Varying an antibody against an XRE family transcriptional regulator

The target is an XRE family transcriptional regulator from Alphaproteobacteria, or possibly one domain of it: MTEIERFRETVEKFIASKGMTPTQFGREYAADPLFVFQLRDGREPRTPTRQRILEAIAAPKPEKEQAA

The starting binder is an antibody Fv: VH: QVQLVQSGAEVKKPGASVKVSCKASGYTFTSYAMHWVRQAPGQGLEWIGYIDRKGTYRYYNQKFKNRVTMTRDTSTSTAYMELSRLRSEDTAVYYCARREPYRKYSGPGLDIWGQGTTLTVSS VL: DIQMTQSPSSLSASVGDRVTITCKASQSVTELGYNFLNWYQQKPGKAPKLLIYAASNLASGVPSRFSGSGSGTDFTLTISPVQAEDFATYYCQQQYDDEITFGAGTKLELK

Here is the predicted structure of the unmutated complex.
Amino acid sequence: MTEIERFRETVEKFIASKGMTPTQFGREYAADPLFVFQLRDGREPRTPTRQRILEAIAAPKPEKEQAA
Amino acid sequence: QVQLVQSGAEVKKPGASVKVSCKASGYTFTSYAMHWVRQAPGQGLEWIGYIDRKGTYRYYNQKFKNRVTMTRDTSTSTAYMELSRLRSEDTAVYYCARREPYRKYSGPGLDIWGQGTTLTVSS
Amino acid sequence: DIQMTQSPSSLSASVGDRVTITCKASQSVTELGYNFLNWYQQKPGKAPKLLIYAASNLASGVPSRFSGSGSGTDFTLTISPVQAEDFATYYCQQQYDDEITFGAGTKLELK
């Protein structure tokens, strides 16, 4: 399993654990609503982008749109 | 000329399996994802799933995920869909259809379709 | 699953008419102004053909008498003027979430 495939799996697990849509993740973490779909198509984000996203995923942070 | 040519009609009994092939020509096979869609007689279109351009990611409609396998062979430019534990409700025309990779702010459709493969499942 | 409701299920028109077909999604399929909604044409015995992607963009080789509009949950395909070769069934399709779904289709019959 490549590093890029492992990165995609990490993102997919995060999305599932938070009950997010791929589009919502892309908007919030990558400024691109199609980012997750691009990963699924084999996009290979550069290392700084992957590091920034992995750090953001690891941070404990309330969702902006949490239910009232 | 860009085209997808599918394998011929199949007649199967309930409980059997079928594997449909979809051979691509006229374009770079590994640059496009492959989707599979079926259409029962007199009915609308039902999406089955897709396999990405490299074959490293697959997503199946939940209705089929325990019975369907999608693969691709880059050496022959051919995609495959295998459906197991067939039932009469699986009688349909099965289409392969390609899709460009998603890009920023660009969600492409299914732009080239195969001719369809008729599957008949009867006891 | 996002359900796609098309209306009408069928209609008749004469050559030269303006025809409107609607598609309603059970939830928004729009994000940051981008519409995850496509339209297809299917003639009897043939595979579907992509007409419109991202709600309003014509696919390659599609005549300009076809147009698409809408956002959020409500989308429209317009054919104006209708030609004899336009009799077919038309499907909308969303790709907003993981599970692609199609509308049930609208059959256009020429009088």

The site spans target helices and loops. The heavy chain meets the target's Arg40 and Asp41, the light chain covers Thr23, Arg27 and Pro33, and both reach a hydrophobic patch around Leu34. Numbering is sequential along each chain.

All structures and binding outcomes here are computed rather than measured. Each variant is built on the reference, the best design so far, and only improvements carry forward.

Does heavy-chain p.Arg53Asn strengthen, weaken or preserve binding? It roughly preserves it, by this prediction. The CDR-H2 arginine hydrogen-bonds to the backbone of target Asp41, which the shorter asparagine only grazes. Other contacts rearrange, and a new bond from heavy-chain Tyr59 to target Arg40 may compensate. The reference stays.

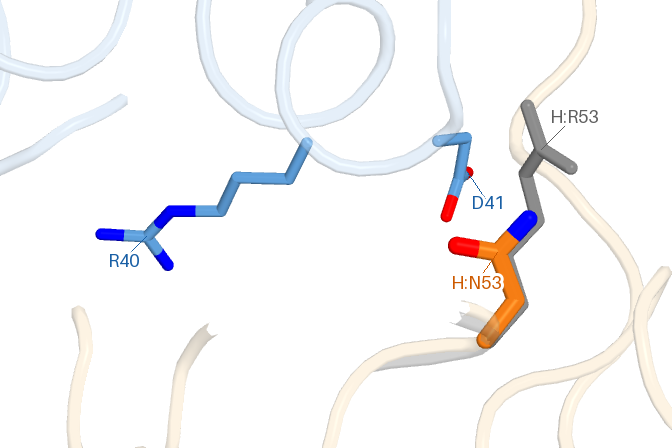
Heavy-chain p.Arg53Asn, with the old side chain gray, the new one orange, and target Arg40 and Asp41 blue. Here and below, any dashes link polar atoms that lie close in one sampled model; a bond that most other predictions lack is treated as absent in the text.

What happens with light-chain p.Gln95Trp? Predicted binding decreases. This CDR-L3 glutamine just brushes target Phe37. There may be no room for tryptophan, but the variant's pose is too uncertain to tell.

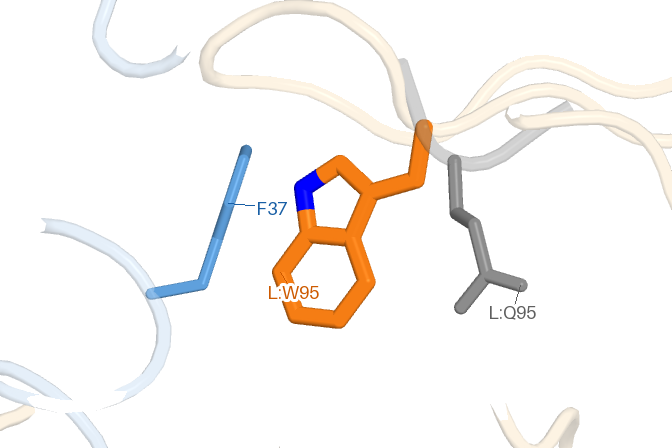
Light-chain p.Gln95Trp beside target Phe37.

How does predicted affinity change with heavy-chain p.Arg53Gly plus light-chain p.Phe36Tyr? It falls. Glycine removes the side chain that reaches target Asp41, while tyrosine adds a hydroxyl to a CDR-L1 ring lying against target Thr23 and Leu34. No reliable pose emerges, and either change could be responsible.

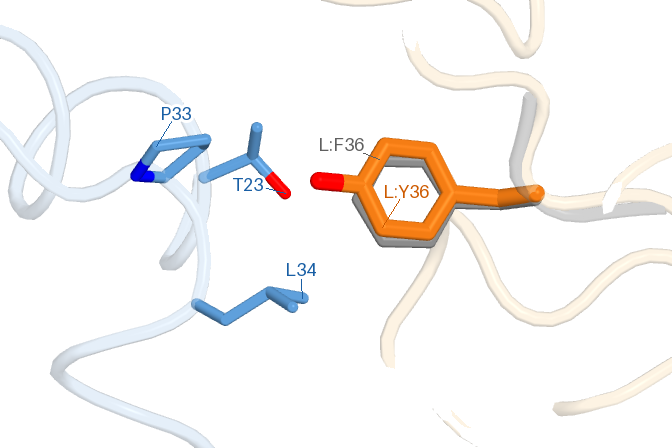
Light-chain p.Phe36Tyr with target Thr23, Pro33 and Leu34.

Is binding enhanced by heavy-chain p.Arg99Glu and p.Tyr102Phe, both in CDR-H3? No, it is predicted to diminish. Arg99 forms a salt bridge with target Asp41, and Tyr102 rests on target Leu34 and Phe37. Glutamate could repel Asp41, though the pose is uncertain and losing the tyrosine hydroxyl may also matter.

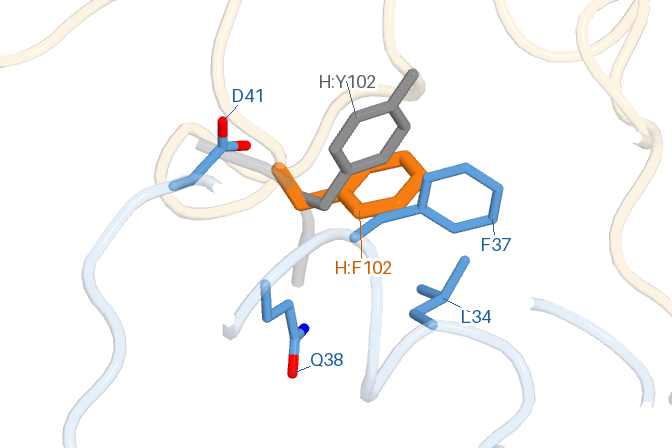
Heavy-chain p.Tyr102Phe with target Leu34, Phe37, Gln38 and Asp41.

Does heavy-chain p.Tyr57Arg strengthen or weaken binding? It strengthens it, by this prediction. The CDR-H2 tyrosine lies against target Arg8 and Arg40, hydrogen-bonding to the latter. Arginine instead makes a salt bridge with target Glu12, while heavy-chain Tyr59 takes over the bond to Arg40. These gains seem to outweigh the like charge near Arg40 and the loss of neighboring links to target Glu44 and Arg8. This variant becomes the reference.

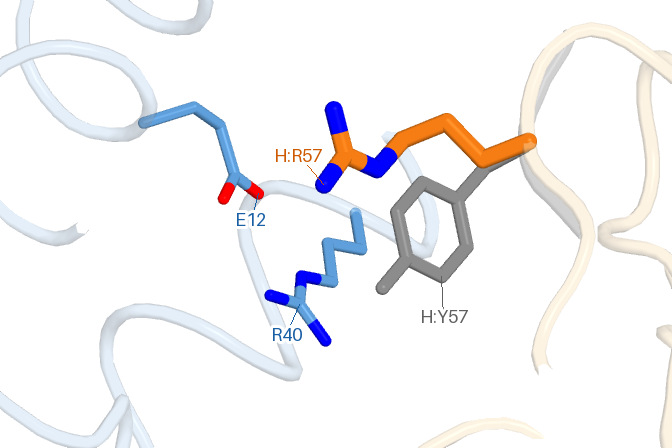
Heavy-chain p.Tyr57Arg with target Glu12 and Arg40.

What happens if heavy-chain p.Tyr59Asn joins light-chain p.Tyr34Asn? Predicted binding decreases. Tyr59 engages target Arg40, and Tyr34, in CDR-L1, leans on target Leu34. Asparagine probably lacks the reach and surface of these rings, but the variant cannot be placed reliably and the two effects cannot be separated.

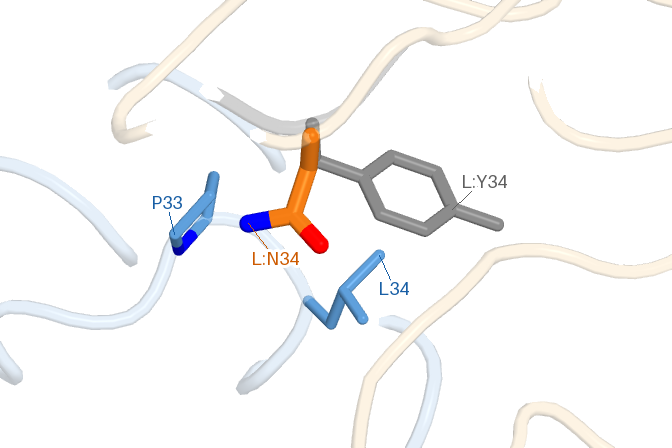
Light-chain p.Tyr34Asn with target Pro33 and Leu34.

How does predicted affinity respond to light-chain p.Tyr34Phe? It falls. The ring still meets target Leu34, so local contacts do not explain the result. Farther off, heavy-chain Tyr59 loses its bond to target Arg40, and heavy-chain Arg53 its packing against target Asp41.

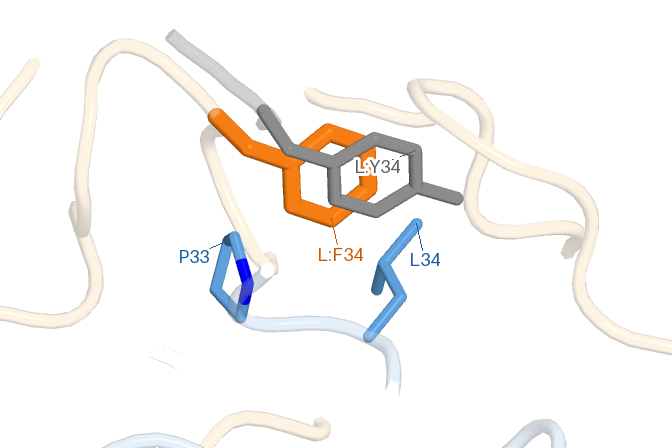
Light-chain p.Tyr34Phe with target Pro33 and Leu34.

Is binding enhanced by heavy-chain p.Tyr102Leu? No, predicted binding is greatly diminished. Tyrosine spans target Leu34, Phe37 and Gln38 while its backbone bonds to Asp41. Leucine yields no dependable pose, suggesting that a shorter, branched side chain fits this surface poorly.

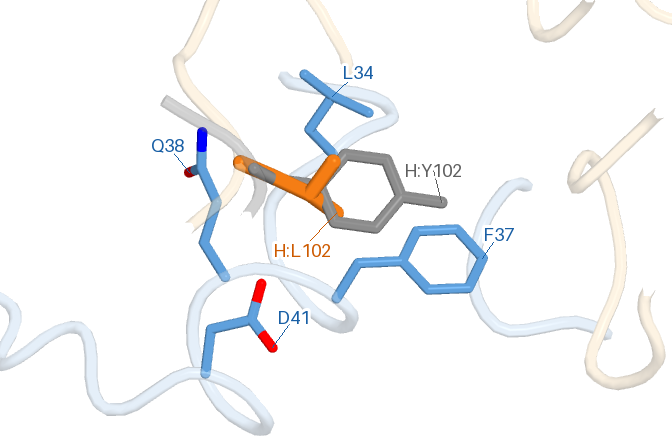
Heavy-chain p.Tyr102Leu with target Leu34, Phe37, Gln38 and Asp41.

Do heavy-chain p.Tyr102Met and light-chain p.Tyr96Leu together strengthen, weaken or preserve binding? They weaken it, as modelled. Methionine keeps target Phe37 and the backbone bond to Asp41 but lets go of Leu34 and Gln38. In CDR-L3, leucine touches target Thr23 as tyrosine does, while light-chain Glu31 loses some packing. The reduced coverage may be the cost, though neither substitution is isolated here.

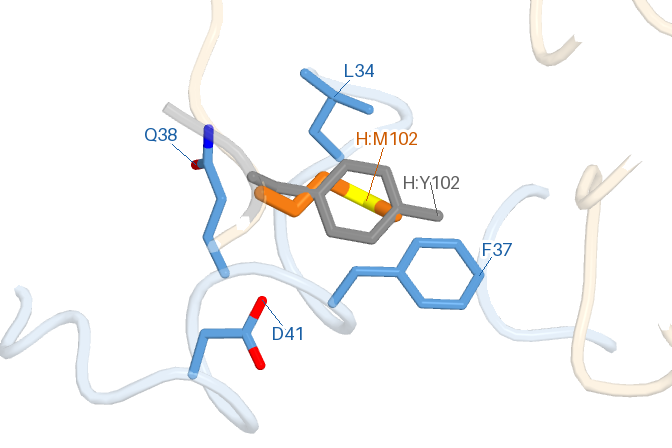
Heavy-chain p.Tyr102Met with target Leu34, Phe37, Gln38 and Asp41.

What happens with light-chain p.Phe36Tyr alone? Predicted binding decreases sharply. Phenylalanine sits against target Thr23 and Leu34, and tyrosine gives no trustworthy pose. Its hydroxyl plausibly crowds this spot or is buried without a hydrogen-bond partner.

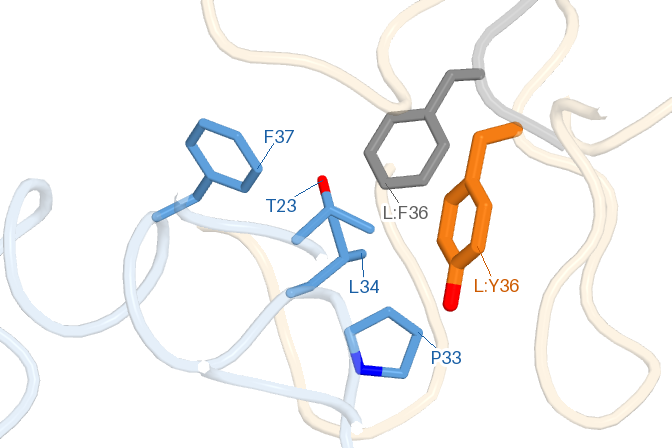
Light-chain p.Phe36Tyr with target Thr23, Pro33, Leu34 and Phe37.

How does predicted affinity change with heavy-chain p.Arg53Asp and light-chain p.Leu32Ile? It falls steeply. Aspartate puts a negative charge where arginine meets target Asp41, inviting repulsion. Isoleucine branches closer to the backbone than leucine, which could disturb CDR-L1's fit against target Arg27, Ala31 and Pro33. With the pose unresolved, both explanations remain open.

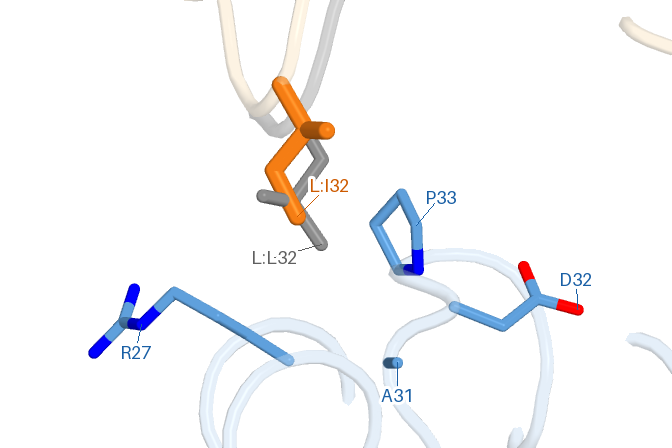
Light-chain p.Leu32Ile with target Arg27, Ala31, Asp32 and Pro33.

Is binding enhanced by heavy-chain p.Arg53Ala with light-chain p.Asp97Gln? No, it is predicted to diminish. Alanine gives up target Asp41 and finds no lasting replacement. In CDR-L3, Asp97 hydrogen-bonds to target Thr21 and Thr23, including the latter's backbone, whereas glutamine merely rests against Thr21. Either loss could account for the decline.

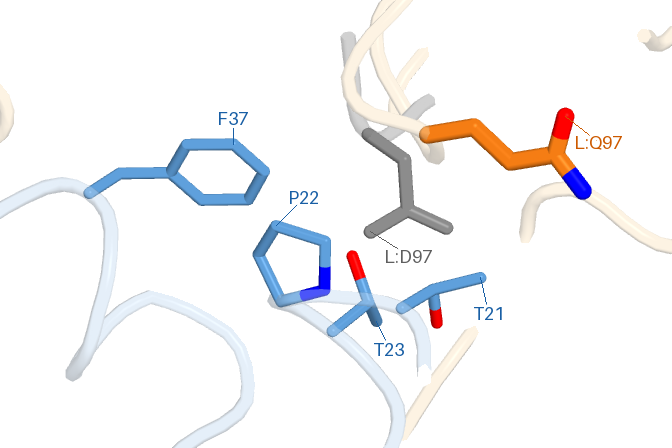
Light-chain p.Asp97Gln with target Thr21, Pro22, Thr23 and Phe37.

Do light-chain p.Glu31Asp and p.Leu32Met strengthen, weaken or preserve binding? They strengthen it, by this prediction. Aspartate keeps the salt bridge to target Arg27, and methionine covers target Arg27, Ala31 and Pro33 as leucine does. A shorter acid beside a more flexible neighbor may fit better, but the unchanged contacts do not show why. Both enter the reference.

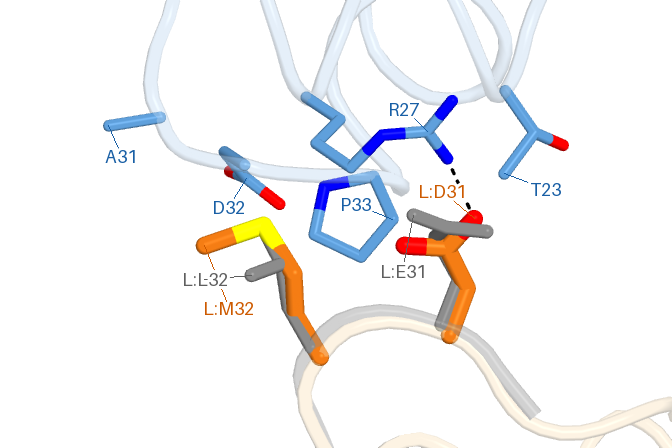
Light-chain p.Glu31Asp and p.Leu32Met with target Thr23, Arg27, Ala31 and Pro33.

What happens with heavy-chain p.Tyr102Met by itself? Predicted binding decreases. Methionine retains target Leu34, Phe37 and the backbone bond to Asp41, and also reaches Gln38, so missing contacts are not the explanation. Taken with the leucine result, this suggests that tyrosine's flat, rigid shape matters.

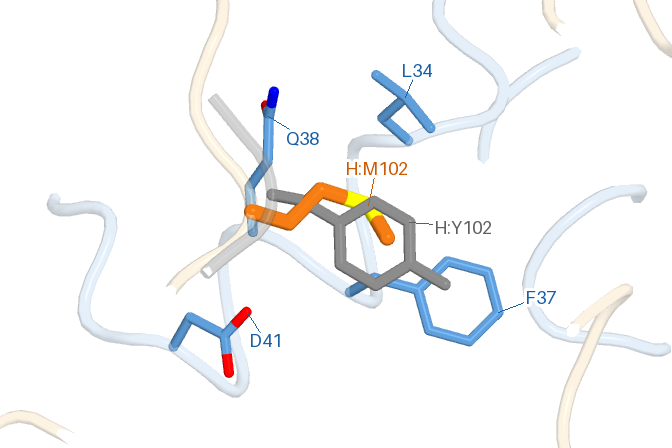
Heavy-chain p.Tyr102Met with target Leu34, Phe37, Gln38 and Asp41.

How does predicted affinity respond to light-chain p.Asp97Thr and p.Asp98Trp? It falls a long way. Asp97 bonds to target Thr21 and Thr23, while Asp98 touches target Phe37 and forms a salt bridge with Arg40. Removing both carboxylates and adding bulk probably unseats CDR-L3, although there is no firm pose to inspect.

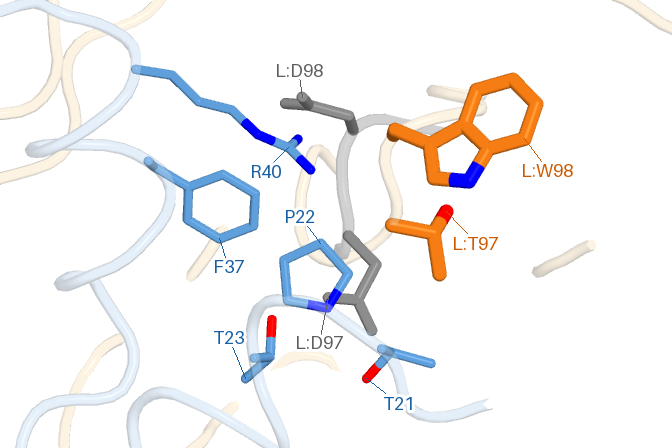
Light-chain p.Asp97Thr and p.Asp98Trp with target Thr21, Thr23, Phe37 and Arg40.

Is binding enhanced by light-chain p.Asp98Pro? No, predicted binding is much diminished. Proline touches target Arg40 but cannot pair with its charge. The pose shifts, and despite new contacts elsewhere, heavy-chain Arg53, Pro101 and Tyr102 lose interactions with target Asp41. Both the missing charge and proline's constrained backbone may contribute.

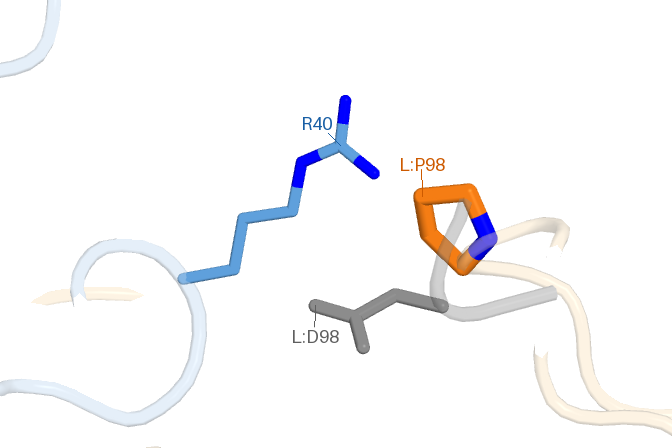
Light-chain p.Asp98Pro beside target Arg40.

Does light-chain p.Tyr96Leu alone strengthen, weaken or preserve binding? It strengthens it, as modelled, and is kept. Leucine maintains the contact with target Thr23, which light-chain Asp31 relinquishes, and heavy-chain Tyr50 gains a hydrogen bond to target Arg40. The smaller side chain may let the interface settle. This also points to heavy-chain p.Tyr102Met as the likely liability in their earlier pairing.

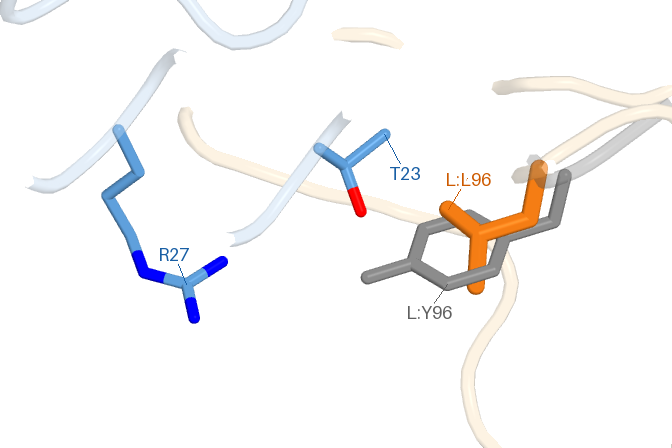
Light-chain p.Tyr96Leu with target Thr23 and Arg27.

The best design overall combines heavy-chain p.Tyr57Arg with light-chain p.Glu31Asp, p.Leu32Met and p.Tyr96Leu. It ranks far above the start, and its interface is predicted with moderate confidence: VH: QVQLVQSGAEVKKPGASVKVSCKASGYTFTSYAMHWVRQAPGQGLEWIGYIDRKGTRRYYNQKFKNRVTMTRDTSTSTAYMELSRLRSEDTAVYYCARREPYRKYSGPGLDIWGQGTTLTVSS VL: DIQMTQSPSSLSASVGDRVTITCKASQSVTDMGYNFLNWYQQKPGKAPKLLIYAASNLASGVPSRFSGSGSGTDFTLTISPVQAEDFATYYCQQQLDDEITFGAGTKLELK

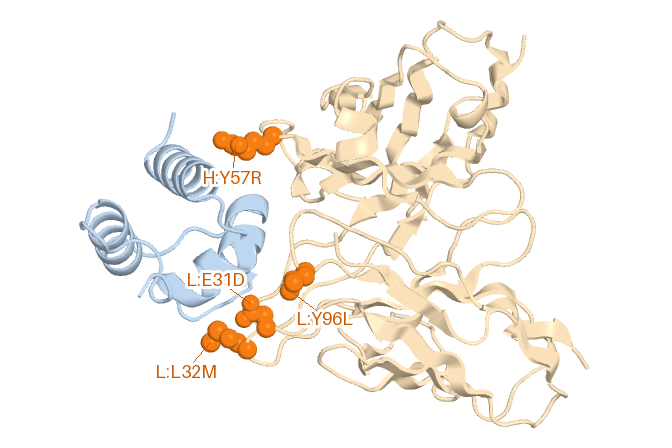
The final complex, with the target pale blue, the binder pale orange and the substituted side chains as orange spheres.

The predictions favor a binder that surrounds the target's Leu34 and Phe37 patch with aromatic rings: heavy-chain Tyr102 and light-chain Tyr34 and Phe36. Nearby, they prefer leucine to tyrosine at light-chain position 96, and the light-chain pair Asp31 and Met32 against target Arg27 and Pro33.

Around that patch, they favor complementary charges and hydrogen bonds. Heavy-chain Arg99 and Arg53 meet target Asp41, although asparagine is tolerated at 53. Heavy-chain Arg57 reaches the target's glutamates, in the final model bridging to Glu9 and lying against Glu12. Light-chain Asp98 and heavy-chain Tyr50 and Tyr59 hold target Arg40, while light-chain Asp97 bonds to target Thr21 and Thr23.

They argue against leucine or methionine at heavy-chain position 102 and, more tentatively, acids facing target Asp41. In the light chain, they disfavor adding a hydroxyl at 36, removing one at 34, placing tryptophan at 95, or giving up the aspartate pair at 97 and 98.